The target was a bacterial GYD domain-containing protein.

Target sequence: MPIFMMFGKYTTEAMQGISPGRTEKAVRLIKANGGKVVSMYAVMGKHDLVFTLDFPDSESAFATSVALNQLTGITFTTSPVVEVEMFDRLIAKAKEI

Starting antibody Fv, numbered sequentially along each chain: VH: QVQLQESGPGLVKPSETLSLTCTVSGFSSSYYASHWVRQAPGKGLEWLGVIDSDGDTKYNTPFTSRLTISVDTSKNQFSLKLSSVTAADTAVYYCAREEDYEILHWGQGTLVTVSS VL: EIVLTQSPDFQSVTPKEKVTITCRASQSVGENLHWYQQKPDQSPKLLIKHASELQSGIPSRFSGSGSGTDFTLTINSLEAEDAATYYCQQLLFFTATFGQGTKLEIK

A model of the two together, with the target as the first chain:
Amino acid sequence: MPIFMMFGKYTTEAMQGISPGRTEKAVRLIKANGGKVVSMYAVMGKHDLVFTLDFPDSESAFATSVALNQLTGITFTTSPVVEVEMFDRLIAKAKEI
Amino acid sequence: QVQLQESGPGLVKPSETLSLTCTVSGFSSSYYASHWVRQAPGKGLEWLGVIDSDGDTKYNTPFTSRLTISVDTSKNQFSLKLSSVTAADTAVYYCAREEDYEILHWGQGTLVTVSS
Amino acid sequence: EIVLTQSPDFQSVTPKEKVTITCRASQSVGENLHWYQQKPDQSPKLLIKHASELQSGIPSRFSGSGSGTDFTLTINSLEAEDAATYYCQQLLFFTATFGQGTKLEIK
């Protein structure tokens, strides 16, 4: 399954609605959209949250990003990712042209 | 070990409000979700609704106008109120608790009969 | 709303036979489908979680399979104590749905 990283930032509205169950609700929503949680971290800096997720396709990841924003008010920036070893293989193929 | 116990009246008159409480013990989680499920005599399981430790609820659609679920985290209790009952609401009522995103722990159930 | 349809509604079975019960969801639930056993006058008991994970304390003769919309509960060698009603159940985003149940009786 393709891997996606989702970088979350609390909005002012989301900060006012913080509850103990926020993460639990996010996980349920990810699962409801066909996703699997690989990891979740609270982070310091430009973003507040980083999720690593498996989705069957980019449409599911896109739908999940929108649904999480609607549910929580947290804004997510989503990037498809590959492991560095796969990236190196892709670079090797690109050099053949 | 997580244990759940339903309590409340076993007989309710038509048009009145059915009121049940579930007491939960043997757990230490700060977040939890708790369900009410009922079973009419000889019938299948019918999900009524859920409440989490934040007080957020979801109700099965046929019950949205009559059902209220509430939680008292200080007493480790959650409650059911079903208004305007009829004989069709006669059932065994179960309270239940999630673990790892599925319903795992069940009370013994309490029969509530709606009869004049 | 997700509707779960079980088949068969009722089955009379001989001990030591293999029993198969199916559950079909009206839309994909991924692997988020669970199986419960309910014996007469008892509370439901979780058997299989997340389509195929055997719950702790459940005999290994029980197994589950499937994903998406089509799911199967299997009892490989039926024992007399397995006479019960079996329910599939989905739980997506706080909303639960049960199948209508499958009653197994021993011949």

All structures and binding outcomes here were computed, and none was measured.

## Trial 1: heavy-chain Y101W

Heavy-chain Y101, in CDR-H3, hydrogen-bonded to target E24 and lay against target E24, V27, R28 and K31. The predicted consequence of Y101W for complex formation was a loss. The tryptophan could not be placed reliably. Its larger ring lacks the tyrosine hydroxyl and may have fitted this helical surface less well.

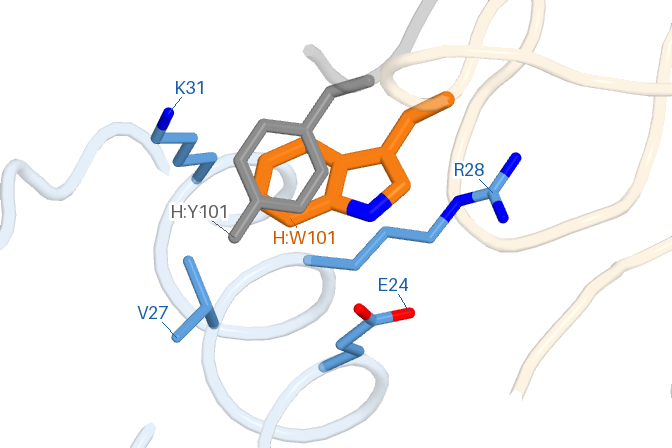
Heavy-chain Y101W, with the old side chain in gray, the new one in orange and target E24, V27, R28 and K31 in blue. Here and below, any dashes link polar atoms that lie close in one sampled model; some don't hold up in repeat predictions, and the text doesn't count them.

## Trial 2: heavy-chain D56E

Heavy-chain D56, in CDR-H2, formed a salt bridge with target K25. Judged against the parent sequence, D56E conferred essentially no change in predicted binding and was not kept. Glutamate made the same bridge, suggesting that this position could accommodate an acid of either length.

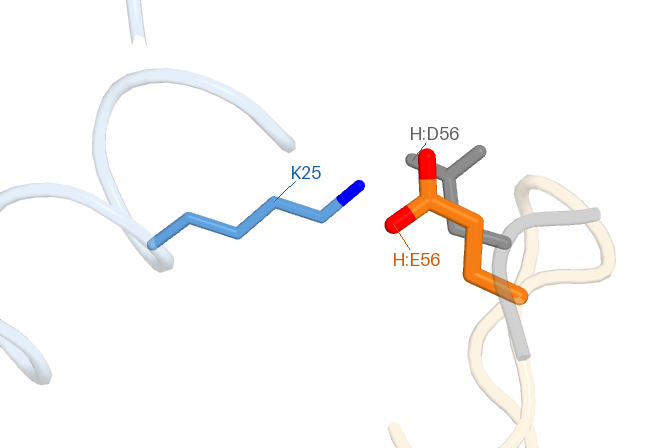
Heavy-chain D56E with target K25.

## Trial 3: light-chain F94E

Light-chain F94, in CDR-L3, rested against target K25 and R28. F94E pushed predicted binding downward, and no dependable pose emerged. Although both target residues are positively charged, their long hydrocarbon stems also offer a packing surface, which the ring probably used better than an acid could.

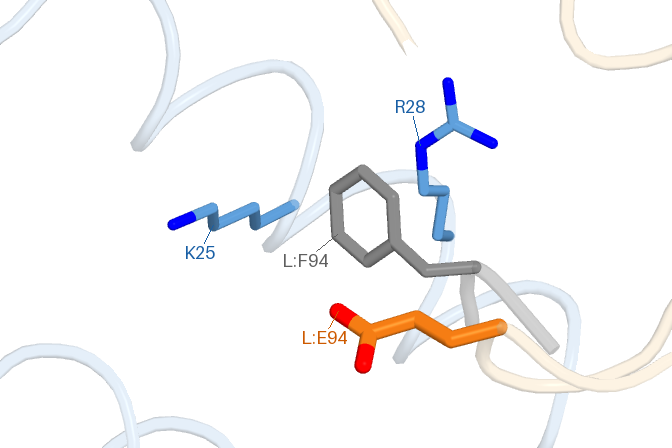
Light-chain F94E with target K25 and R28.

## Trial 4: heavy-chain A33W

Heavy-chain A33, in CDR-H1, only grazed target R28. For modelled complex formation, A33W meant a large loss. The variant's placement was uncertain, but so bulky a side chain may have crowded target R28 and the binder residues around it.

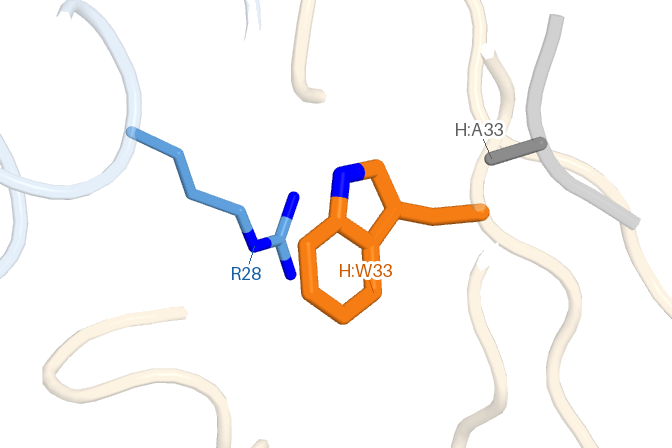
Heavy-chain A33W with target R28.

## Trial 5: heavy-chain K58G

Heavy-chain K58, in CDR-H2, had no persistent contact with the target. Compared with the parent sequence, K58G conferred improved predicted binding and was carried forward.

Glycine made no lasting contact either, but the interface shifted elsewhere. Heavy-chain Y31 gained packing against target K25, and light-chain N32 gained a hydrogen bond to the backbone of target K31, while heavy-chain Y101 stopped packing against target E24. The benefit was presumably indirect. Removing a positive charge may have eased the approach to a basic patch, or glycine may have let the loop settle differently.

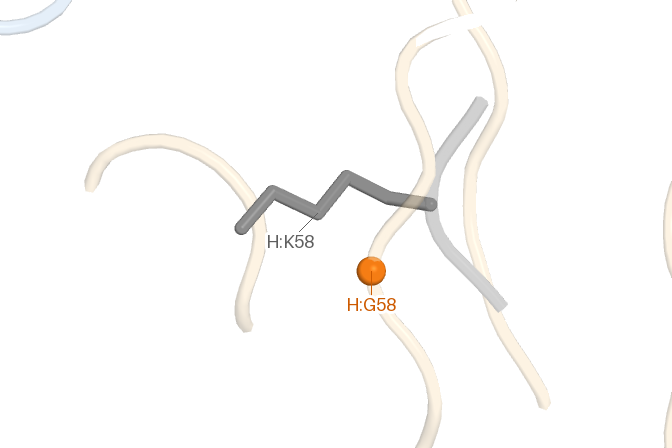
Heavy-chain K58G, with no target residue near enough to be drawn.

## Trial 6: heavy-chain Y31K

In the new parent sequence, heavy-chain Y31 of CDR-H1 lay across target G21, E24 and K25. Y31K moved predicted binding downward.

The lysine merely brushed target E24 and formed no salt bridge. Heavy-chain S53 gained a hydrogen bond to target E24, and heavy-chain D54 and D56 gained packing against target G21 and K25, respectively. Light-chain F93 lost its backbone hydrogen bond to target R28. The added contacts apparently did not make up for that bond and the broad aromatic surface.

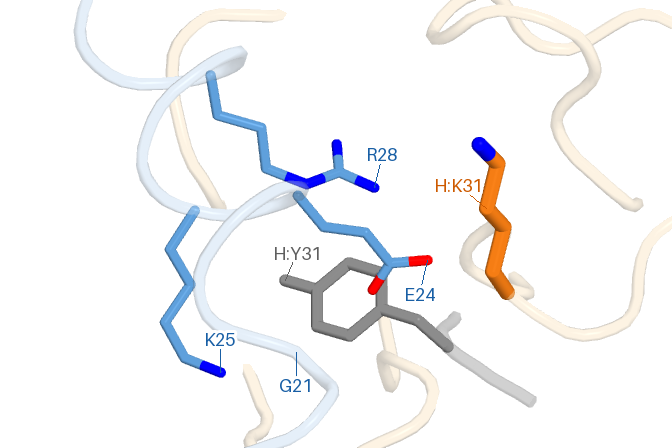
Heavy-chain Y31K with target G21, E24, K25 and R28.

## Trial 7: light-chain N32Q

Light-chain N32, in CDR-L1, hydrogen-bonded to the backbone of target K31. N32Q made no appreciable difference to computed complex formation, so asparagine stayed. The longer glutamine leaned against target K31 instead, seemingly trading the hydrogen bond for packing of similar value.

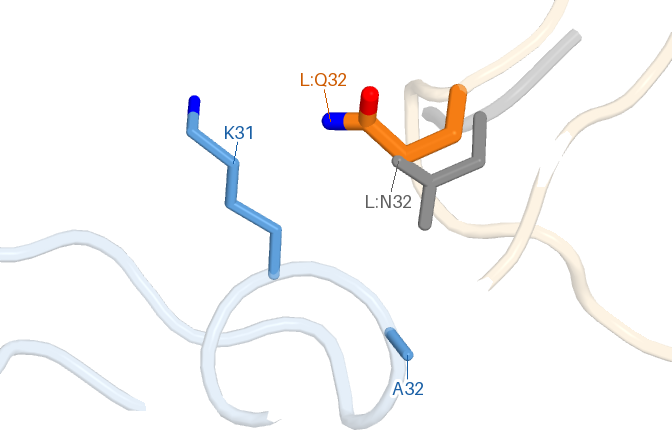
Light-chain N32Q with target K31 and A32.

## Trial 8: heavy-chain D54Q

Heavy-chain D54, in CDR-H2, formed a salt bridge with target K25 and a hydrogen bond to the backbone of target G21. Judged against the parent sequence, D54Q greatly diminished predicted binding.

Glutamine kept neither interaction and simply rested on target G21. Heavy-chain Y31 exchanged its packing against target G21 and K25 for target P20, and heavy-chain D52 came close to the like-charged target E24. Heavy-chain D56 gained packing against target K25, while light-chain F93 lost its backbone hydrogen bond to target R28. The short acid probably anchored CDR-H2 where the target's loop meets its helix.

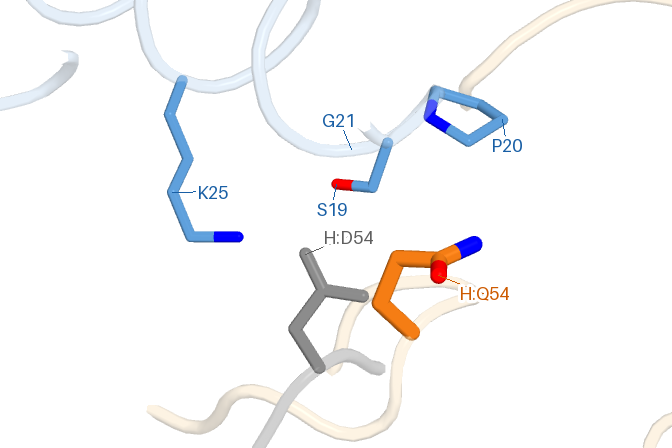
Heavy-chain D54Q with target S19, P20, G21 and K25.

## Trial 9: heavy-chain E98S

Heavy-chain E98, in CDR-H3, was salt-bridged to target R28. E98S pushed predicted binding sharply downward. No reliable pose was obtained, but serine is short and neutral, so loss of the bridge was the likely cause.

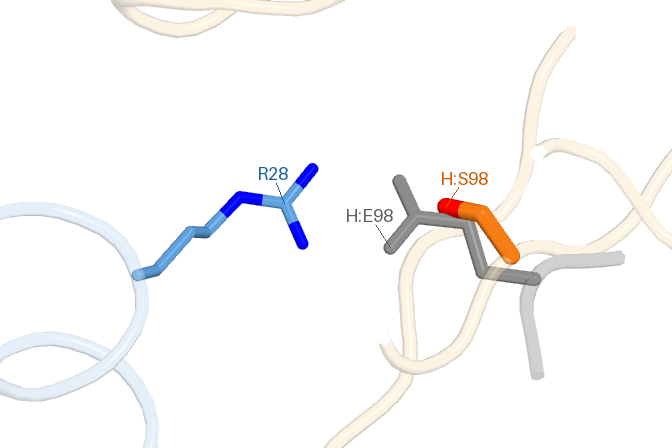
Heavy-chain E98S laid onto the pose of the parent sequence, with target R28.

## Trial 10: light-chain E31K

Light-chain E31, in CDR-L1, formed a salt bridge with K36 on a strand of the target. The computed consequence of E31K was a loss in complex formation. The lysine found no stable partner on the target. Reversing the charge removed the bridge and may also have repelled target K36.

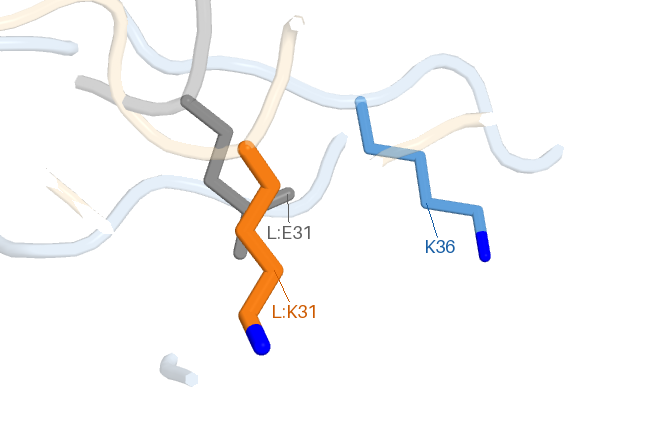
Light-chain E31K with target K36.

## Trial 11: heavy-chain D52E

Heavy-chain D52, in CDR-H2, was another salt-bridge partner of target K25. Relative to the parent sequence, D52E conferred much weaker predicted binding, and the complex could not be modelled with confidence. Because the charge was preserved, the extra length was the probable fault. This position seemed more tightly constrained than heavy-chain 56, which had tolerated the same change.

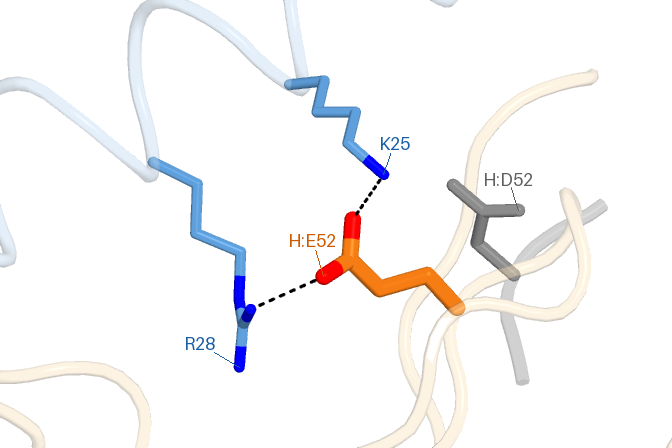
Heavy-chain D52E with target K25 and R28.

## Trial 12: heavy-chain H35R

Heavy-chain H35, in CDR-H1, made no consistent contact with the target. H35R drove expected binding far downward. With no trustworthy pose, contacts did not explain the result. A long cation might have repelled target R28 or disturbed the antibody's own packing beneath its loops.

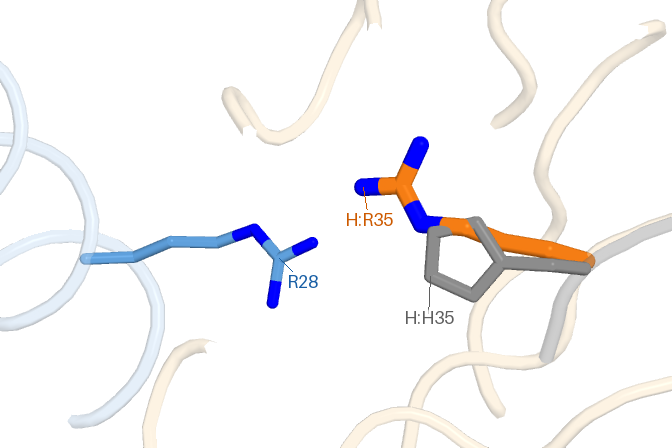
Heavy-chain H35R laid onto the pose of the parent sequence, with target R28.

## Trial 13: light-chain F93Y

Light-chain F93, in CDR-L3, sat against target R28, L29 and L71, and its backbone hydrogen-bonded to target R28. For predicted complex formation, F93Y made about no difference, and it was not retained.

Tyrosine still covered target R28 and L29, but lacked the hydrogen bond and the contact with target L71. Packing appeared between heavy-chain Y101 and target E24 and between light-chain E31 and target K36, and disappeared between heavy-chain Y31 and target K25. With an aromatic ring still in place, these shifts seemed to cancel.

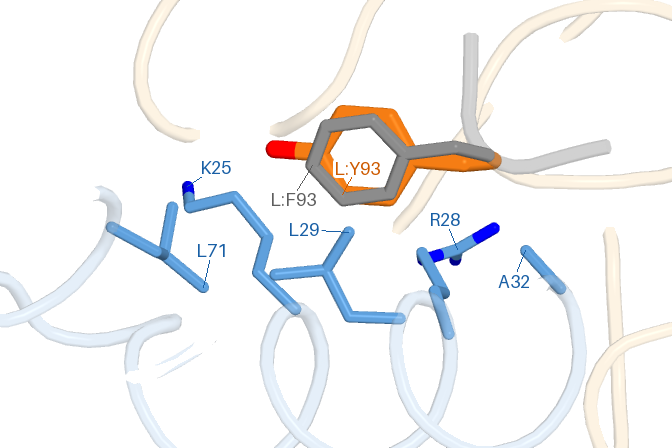
Light-chain F93Y with target K25, R28, L29, A32 and L71.

## Trial 14: light-chain G30H

Light-chain G30, in CDR-L1, had no sustained contact with the target. G30H pushed predicted binding upward and joined heavy-chain K58G in the parent sequence. Histidine lay against N33 and G34, where the target's helix gives way to a loop. It probably helped by covering surface that glycine could not reach.

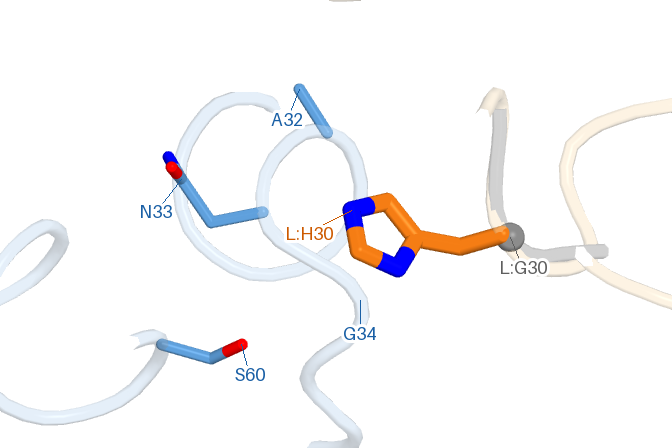
Light-chain G30H with target A32, N33, G34 and S60.

## Trial 15: light-chain F93S

In the updated parent sequence, light-chain F93 lay against target R28 and L29, with its backbone hydrogen-bonded to target R28. Judged against that parent, F93S conferred diminished predicted binding. Serine kept the backbone bond but lost the packing, and light-chain F94 no longer rested on target K25. Since tyrosine had been tolerated, the ring's bulk appeared to be what mattered.

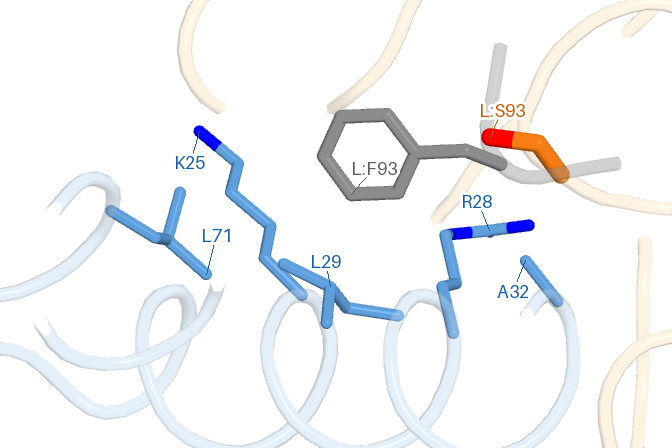
Light-chain F93S with target K25, R28, L29, A32 and L71.

## The resulting design

The best design carried heavy-chain K58G and light-chain G30H. Its predicted binding was far better than that of the starting antibody, and its interface was modelled with moderate confidence.

Final sequence: VH: QVQLQESGPGLVKPSETLSLTCTVSGFSSSYYASHWVRQAPGKGLEWLGVIDSDGDTGYNTPFTSRLTISVDTSKNQFSLKLSSVTAADTAVYYCAREEDYEILHWGQGTLVTVSS VL: EIVLTQSPDFQSVTPKEKVTITCRASQSVHENLHWYQQKPDQSPKLLIKHASELQSGIPSRFSGSGSGTDFTLTINSLEAEDAATYYCQQLLFFTATFGQGTKLEIK

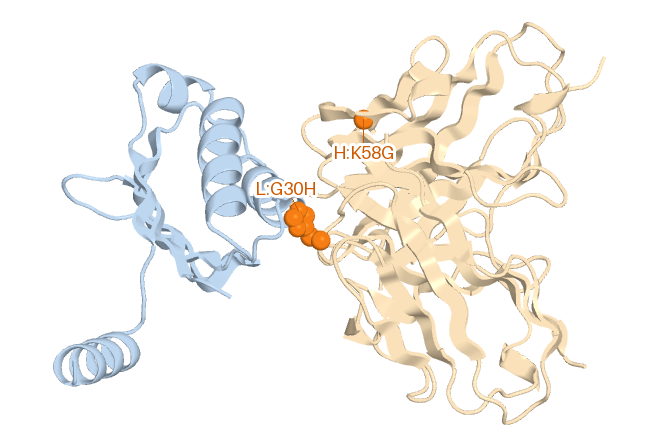
The whole final complex, with the target in pale blue, the binder in pale orange and the side chains that differ from the start as orange spheres.

The predictions favored acids facing the target's basic residues: heavy-chain D52, D54 and D56 around target K25, heavy-chain E98 at target R28, and light-chain E31 at target K36. Heavy-chain 52 preferred the short aspartate, whereas heavy-chain 56 accepted either acid.

They also favored aromatic rings along the target helix, with tyrosine at heavy-chain 31 and 101, phenylalanine or tyrosine at light-chain 93, and phenylalanine at light-chain 94. Histidine at light-chain 30 extended the interface to target N33 and G34, either amide served at light-chain 32, and glycine was preferred to lysine at heavy-chain 58.

The changes to avoid, by these predictions, were neutralizing or reversing the bridging acids, replacing the packing rings with small or charged side chains, and putting tryptophan at heavy-chain 33 or 101 or arginine at heavy-chain 35.